# A nanobody against a DUF2283 domain-containing protein

The starting design was a 118-residue nanobody, modelled against a DUF2283 domain-containing protein from the DPANN group.

Target sequence: MAIKIHYDEEDDVFTIYDDEHKPSETVEFSEFLNIDIDKNKGIVGLEIFYASEFFSALNKVITKTLLESINKVSVECKNYRNNWFMVLVFENNGEEIRVQLPPLRKSEYTSPLIASCE

Starting binder: QVQLVESGGGLVQAGGSLRLSCAASGSISDIITVGWYRQAPGKERELVAAIWIGLGYPYYADSVKGRFTISRDNAKNTVYLQMNSLKPEDTAVYYCAASEFGLDFDYWGQGTQVTVSS

A model of the two together, with the target as the first chain:
């Protein structure tokens, strides 16, 4: 499993995807977040719009400059009741910067294929 | 540190409404999420609703979805829980909680009693 990232700094769009799974459709979760799913509704990608605003609202240390310099992101998830809670883990200069995304309903998504779930 | 003060609890008949308030003060600049937990006698505390205050994005437990609404007034550092169509099983002590990271709540109010009679 290879997690790839791309930051479009002109449009402020941050993309996380798995190049080993083919997306079949995209779900608009909110104005900030689109979710790419495969044919079984497994999560294979995230598209984050207004990315600097979105991430700084979840962790104030995340700036546009930080997003431009990030080379590595991993995705963890936590299974709680009827929701998936994904945590993005940015590595910066030997330190981890963590962002917990809002919950994703299990009724809408079968599994976060981009994440290591416990 | 951070102080959370709940208000608005009380006795109400089934089908009625109450609005809870949680006012935050102190070192609140790092608070990301505010939530409401409830605890009935002999039961574990359960997360009822939460809001990512920077995004305005809400979360609801399935048991209250469609009946409860969480909202924020960032100018007053206050989060509200509007509880409609109340049921006897909503009877509990309701606690305001605040977090600097997603749903990992570090700060707790003293609680306010909500009692729903049939």
């Amino acid at each position: 499993m290879a997690i790839k990232i791309h930051y479009d700094e002109e449009d402020d769009v941050f993309t996380i995807y798995d190049d080993e799974h083919k997306p079949s459709e995209t779900v608009e979760f909110s104005e900030f977040l689109n979710i790419d799913i495969d044919k079984n509704k497994g999560i294979v990608g995230l598209e984050i719009f207004y990315a600097s605003e979105f991430f700084s609202a979840l962790n104030k240390v995340i700036t546009k400059t930080l997003l431009e310099s990030i080379n590595k992101v991993s995705v963890e998830c936590k299974n709680y009741r009827n929701n998936w809670f994904m945590v993005l883990v940015f590595e910066n200069n030997g330190e981890e910067i963590r962002v917990q995304l809002p919950p994703l309903r299990k009724s809408e998504y079968t599994s976060p294929l981009i994440a290591s779930c416990e | 540190q951070v102080q959370l003060v709940e208000s608005g609890g009380g006795l109400v008949q089934a089908g009625g409404s109450l609005r809870l308030s949680c006012a935050a003060s102190g070192s609140i600049s790092d608070i990301i999420t505010v939530g409401w937990y409830r605890q009935a006698p002999g039961k574990e505390r359960e997360l009822v609703a939460a809001i990512w205050i920077g995004l305005g994005y809400p979360y609801y437990a399935d048991s209250v979805k469609g009946r409860f609404t969480i909202s924020r007034d960032n100018a007053k550092n206050t989060v509200y829980l509007q509880m409609n169509s109340l049921k006897p099983e909503d009877t509990a002590v309701y606690y305001c909680a605040a977090s600097e990271f997603g749903l990992d709540f570090d700060y707790w109010g003293q609680g306010t009693q909500v009692t729903v009679s049939s």

Numbering runs sequentially along each chain, without an antibody scheme. The binder's CDR1 and CDR2 lay against a target helix bearing Leu58, with CDR2 extending to target Phe29, Pro102 and Pro103. CDR3 rested on the target strands carrying Phe85 and Arg98 to Gln100.

All structures and outcomes came from computed predictions, not measurements. Each design was made from the best one so far, called the template, and compared with it.

## The target's proline pair and neighbouring strands

W52Y replaced a CDR2 tryptophan that touched target Leu58, Pro102 and Pro103. The variant was predicted to engage the target more strongly than the starting design did, and became the template. Binder Tyr52 retained target Leu58 and Pro102, while binder Phe101 gained target Val87. A smaller aromatic ring probably fitted better between the helix and the prolines.

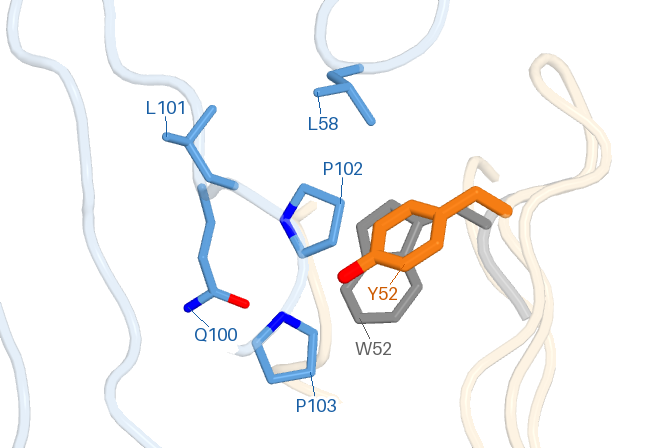
W52Y, with the old side chain in gray, the new one in orange, and target residues including Leu58, Pro102 and Pro103 in blue. These views use one predicted model apiece and draw its polar contacts as dashes; the text goes by what most predictions agree on, which may be fewer bonds.

G54K/G56N/L103M altered two loops. Binder Gly54 had grazed target Ala57, binder Gly56 had no consistent partner, and binder Leu103 lay against target Phe85 and Pro103, with a backbone hydrogen bond to Gln100. Predicted binding improved, making this design the template. Binder Lys54 now rested on target Ala57, the asparagine found no regular partner, and the methionine kept leucine's contacts. Added packing or methionine's flexibility may have helped, but this design alone could not separate them.

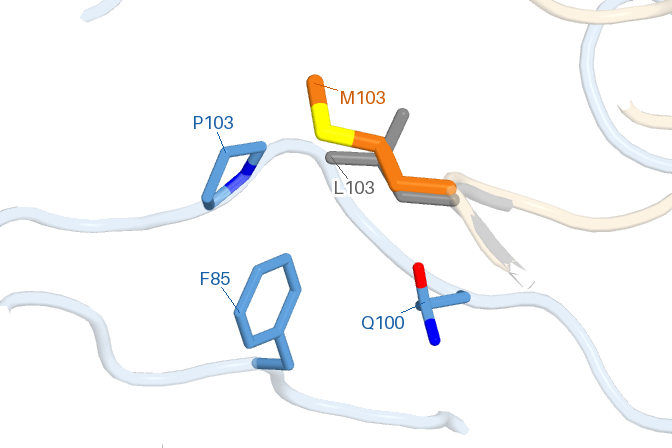
L103M beside target Phe85, Gln100 and Pro103.

Y57R/F101Y/M103L restored that leucine and changed binder Tyr57, which touched target Phe29, Ser30 and Pro102, and binder Phe101, which covered target Arg98, Val99 and Gln100. Computed affinity fell sharply. The arginine retained only target Phe29, and the new tyrosine lost target Val99. Thinner packing at both sites was a plausible cause, although any of the edits could have contributed.

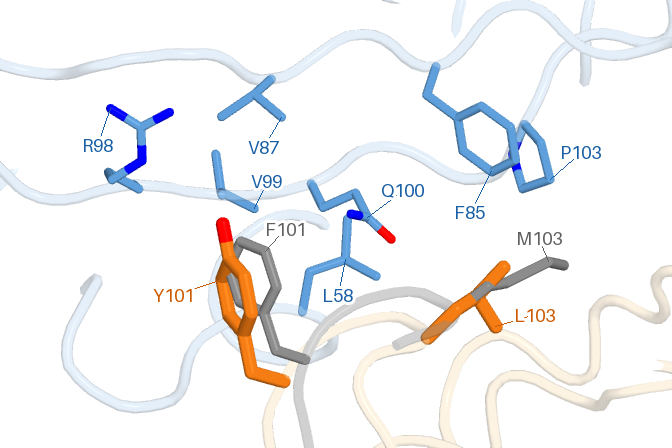
F101Y and M103L near target Phe85, Arg98, Val99, Gln100 and Pro103.

M103L alone exchanged the methionine lying on target Phe85 and Pro103. The swap left a weaker predicted binder than the template. Leucine kept target Phe85 and the backbone bond to Gln100 but missed Pro103, and a salt bridge from binder Glu44 to target Arg81 disappeared. Leucine had reached that proline in other designs, so methionine's advantage probably lay in how its flexible, unbranched chain fitted.

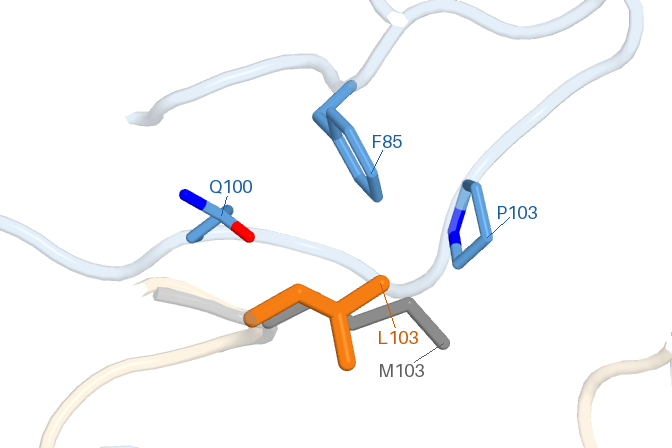
M103L beside target Phe85, Gln100 and Pro103.

## The target helix and its surroundings

I32L changed the CDR1 isoleucine resting on target Leu58. Once it was made, the binder was expected to grip far more loosely than the template. The leucine still touched the same residue, so the contacts did not explain the loss. Isoleucine's branching near the backbone may have helped shape the loop.

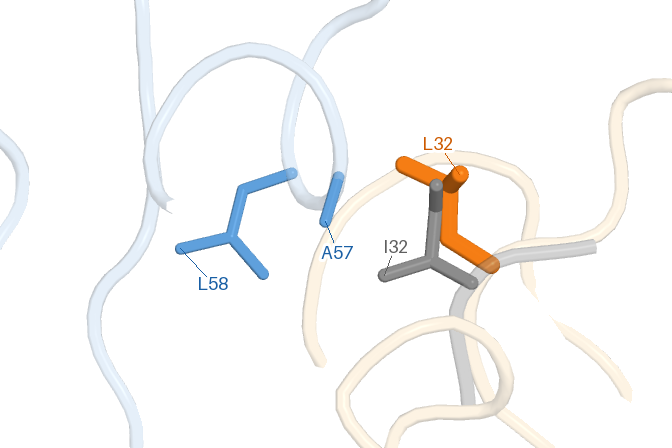
I32L next to target Ala57 and Leu58.

I32V/Y52W/L55M changed three binder residues around target Leu58. In the template, binder Tyr52 also met both target prolines, and binder Leu55 met target Phe32, Phe54 and Ala57. The modelled variant engaged the target much less strongly. Valine kept its contact, but tryptophan lost target Leu58 and methionine lost target Phe32 and Ala57. All were hydrophobic replacements, suggesting that shape mattered too.

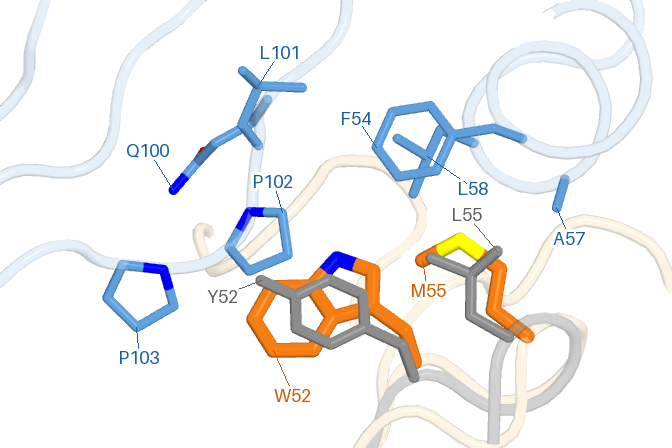
L55M and Y52W near target Phe54, Leu58, Pro102 and Pro103.

Y57F/M103F/D104E removed the hydroxyl from the ring beside target Phe29, replaced the methionine on target Phe85, and lengthened binder Asp104, which formed a salt bridge with target Lys78. Binding was predicted to weaken greatly. Both phenylalanines kept their predecessors' contacts, but the glutamate lost the bridge and only brushed target Gln100. Binder Tyr52 also left target Pro103, perhaps crowded by the new CDR3 ring.

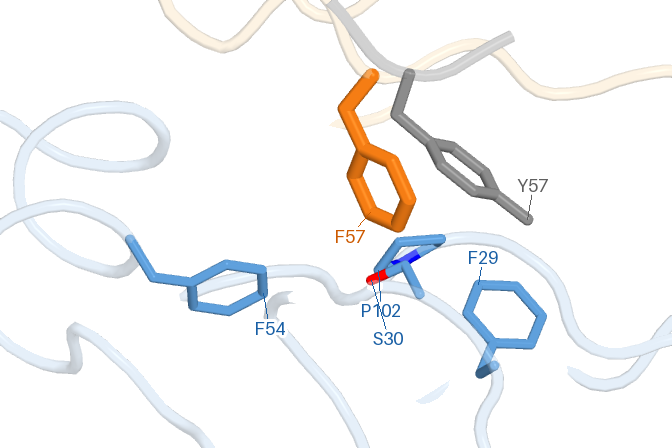
Y57F among target Phe29, Ser30, Phe54 and Pro102.

Y52W/F101Y/M103N enlarged the ring beside the target prolines and added polarity to the residues on target Val99 and Phe85. Computed affinity dropped steeply, and the binder could not be placed reliably. Tryptophan had already fared worse than tyrosine, and asparagine probably suited its nonpolar surroundings poorly.

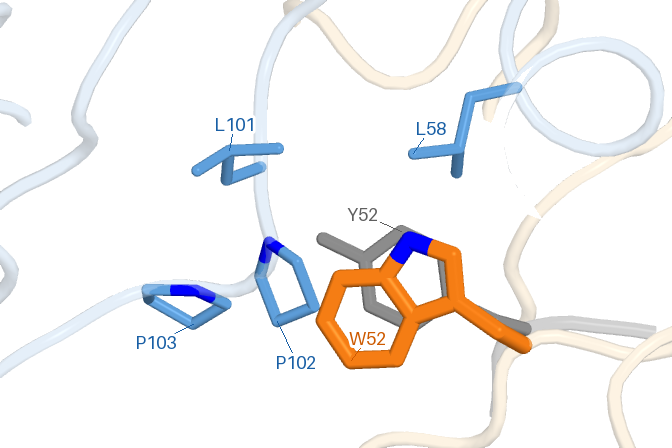
Y52W near target Leu58, Leu101, Pro102 and Pro103.

L55F replaced the leucine nestled among target Phe32, Phe54, Ala57 and Leu58. The exchange gave a much weaker predicted binder. Phenylalanine touched the same residues, but contacts changed elsewhere: binder Leu47 gained target Tyr80, while links to target Arg81, Pro103 and Arg105 were lost. Accommodating the larger ring may have disturbed the wider interface.

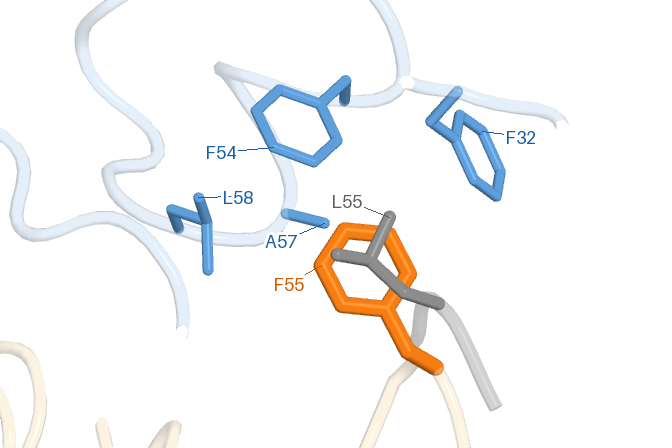
L55F among target Phe32, Phe54, Ala57 and Leu58.

I32S/Y52L/F101R changed two side chains on target Leu58 and the ring across target Arg98 to Gln100. The modelled grip was far looser than the template's, and the binder shifted position. Serine hydrogen-bonded to the backbone of target Leu58, and arginine's backbone bonded to that of target Gln100, but binder Leu52 missed both target prolines. The new bonds apparently could not repay the lost aromatic packing.

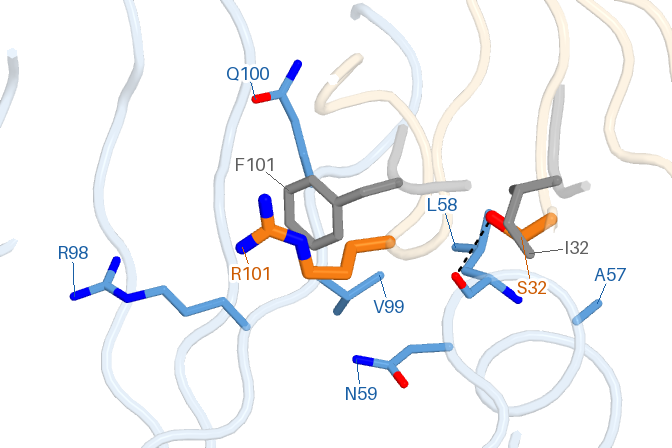
F101R and I32S near target Leu58, Arg98, Val99 and Gln100.

## The binder's CDR2 face

Y52R/L55I/Y57T altered the side chains spanning the target's prolines, helix and Phe29. This variant was predicted to engage far less strongly than the template, and no dependable arrangement emerged. A charge facing nonpolar residues was one possible cause, though the edits were not separated.

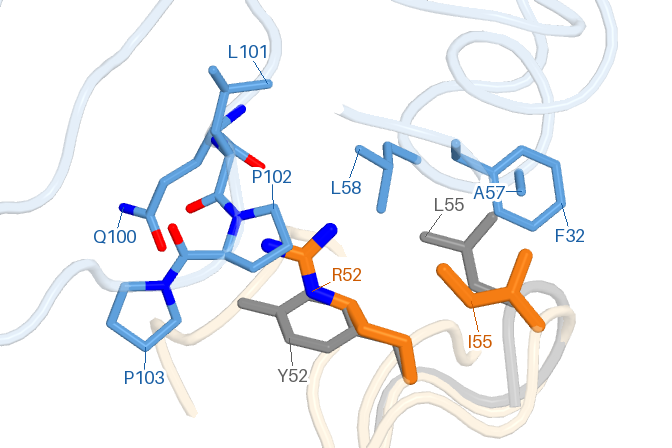
Y52R and L55I, overlaid on the template's pose, near target Phe32, Leu58, Pro102 and Pro103.

Y52F/Y57I/D104E replaced the tyrosine on target Leu58 and the prolines, the tyrosine on target Phe29, Ser30 and Pro102, and the aspartate paired with target Lys78. Predicted binding improved, and this design became the template. Binder Phe52 and Ile57 kept the tyrosines' partners, and binder Asp62 gained a hydrogen bond to target Asn82, although the salt bridges to target Lys78 and Arg81 were lost. Fully nonpolar side chains may have suited this largely hydrophobic surface, but no single edit could be credited.

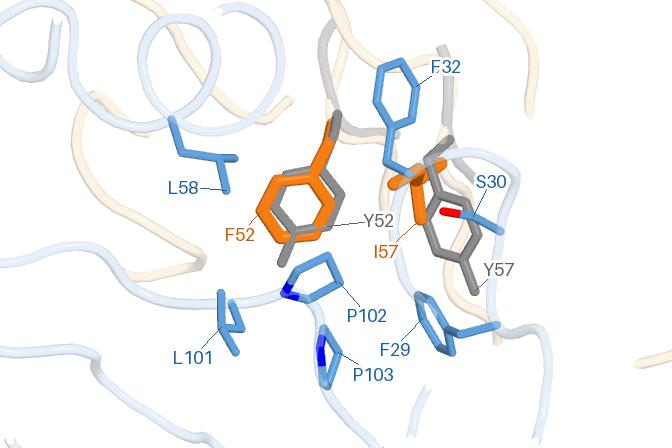
Y52F and Y57I near target Phe29, Ser30, Leu58, Pro102 and Pro103.

F52Y/I57R/F101Y made those two nonpolar residues more polar, along with the ring on target Arg98 to Gln100. Modelled affinity went down sharply. Binder Tyr52 preserved its position's contacts, but the arginine held only target Phe29 and binder Tyr101 only target Gln100. The latter two edits had shed contacts together before, making them the likelier causes.

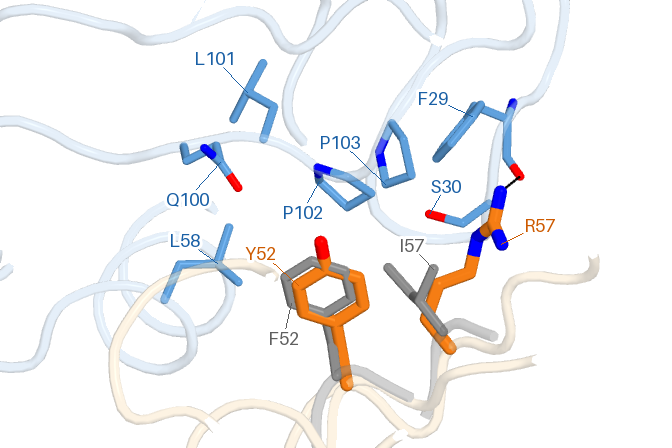
F52Y and I57R near target Phe29, Ser30, Leu58 and Pro102.

L55P/Y59F/E104G changed the leucine on the target helix, the glutamate grazing target Gln100, and binder Tyr59, which hydrogen-bonded to target Asn83 and touched Pro103. These swaps left a far weaker predicted binder with no trustworthy placement. Proline may have distorted CDR2, and phenylalanine lacked a hydroxyl for hydrogen bonding.

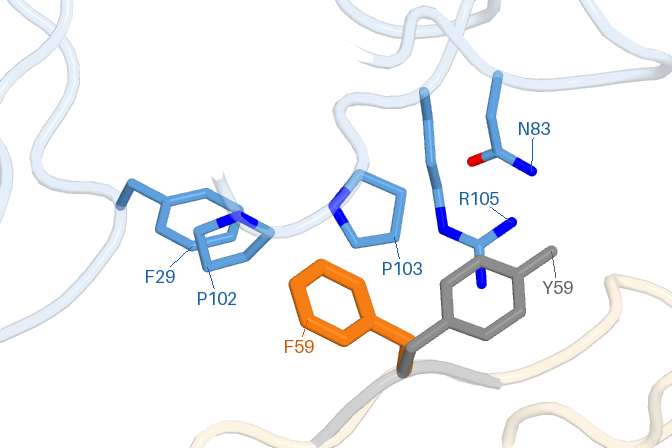
Y59F, overlaid on the template's pose, near target Asn83, Pro103 and Arg105.

I32R/L55E/E104S put charges at two positions touching target Leu58 and shortened the residue near target Gln100. The binder was expected to hold much more loosely than the template, and its position was uncertain. Burying charged groups against a hydrophobic patch was probably costly.

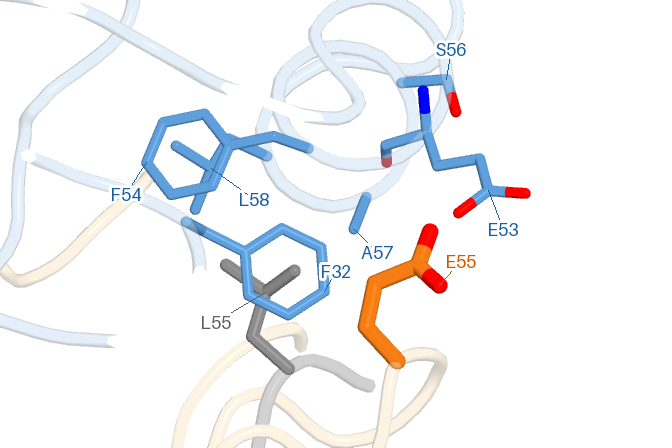
L55E near target Phe32, Glu53, Phe54, Ala57 and Leu58.

F52L removed the ring lying across target Leu58, Pro102 and Pro103. In the prediction, the variant engaged the target far less strongly than the template did. Leucine lost target Pro103, and binder Ile57 lost target Pro102. A flat ring probably both covered the prolines and supported its neighbour.

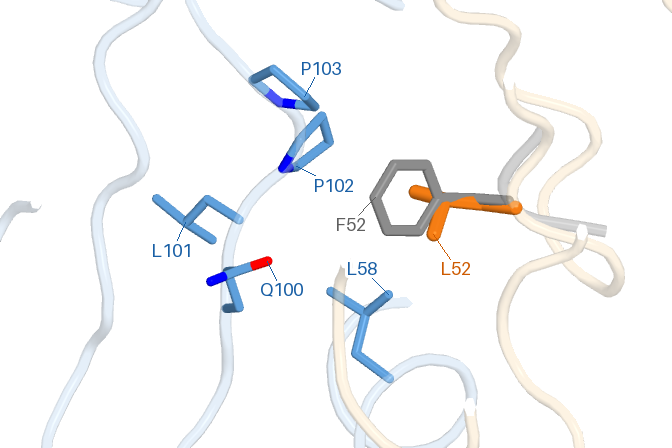
F52L beside target Leu58, Pro102 and Pro103.

L55Y replaced the leucine set against target Phe32, Phe54, Ala57 and Leu58. Computed binding weakened greatly relative to the template. No reliable complex was available to explain this, but the result echoed L55F, suggesting that aromatic rings were too bulky here.

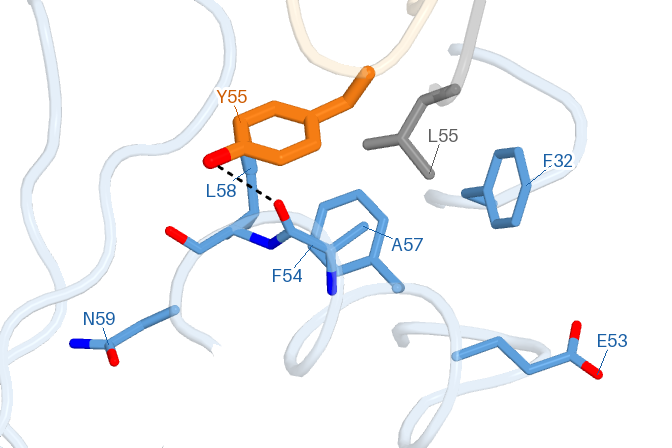
L55Y among target Phe32, Phe54, Ala57 and Leu58.

## The whole interface

The best design carried W52F/G54K/G56N/Y57I/L103M/D104E. It was predicted to bind far better than the starting design, with a confidently modelled interface.

Final binder: QVQLVESGGGLVQAGGSLRLSCAASGSISDIITVGWYRQAPGKERELVAAIFIKLNIPYYADSVKGRFTISRDNAKNTVYLQMNSLKPEDTAVYYCAASEFGMEFDYWGQGTQVTVSS

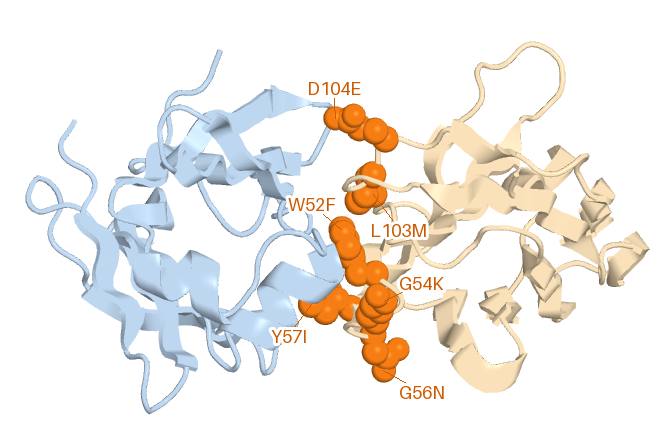
The final complex, with the target in pale blue, the binder in pale orange and side chains differing from the start as orange spheres.

The predictions favored closely fitted hydrophobic side chains. On the binder, these were isoleucine at 32 and leucine at 55 against the target helix, phenylalanine or tyrosine at 52 over the target prolines, and methionine at 103 beside target Phe85. Support for binder Ile57, Tyr59 and Phe101 came only from combined edits, and the salt bridge from binder position 104 appeared dispensable.

They disfavored tryptophan or leucine at binder position 52, aromatic rings at 55, and even the conservative change to leucine at 32 or 103. Every design that placed a charge at 32, 52, 55, 57 or 101 also fared far worse, though always alongside other edits. In these models, the target wanted nonpolar side chains of the right size and branching for each site.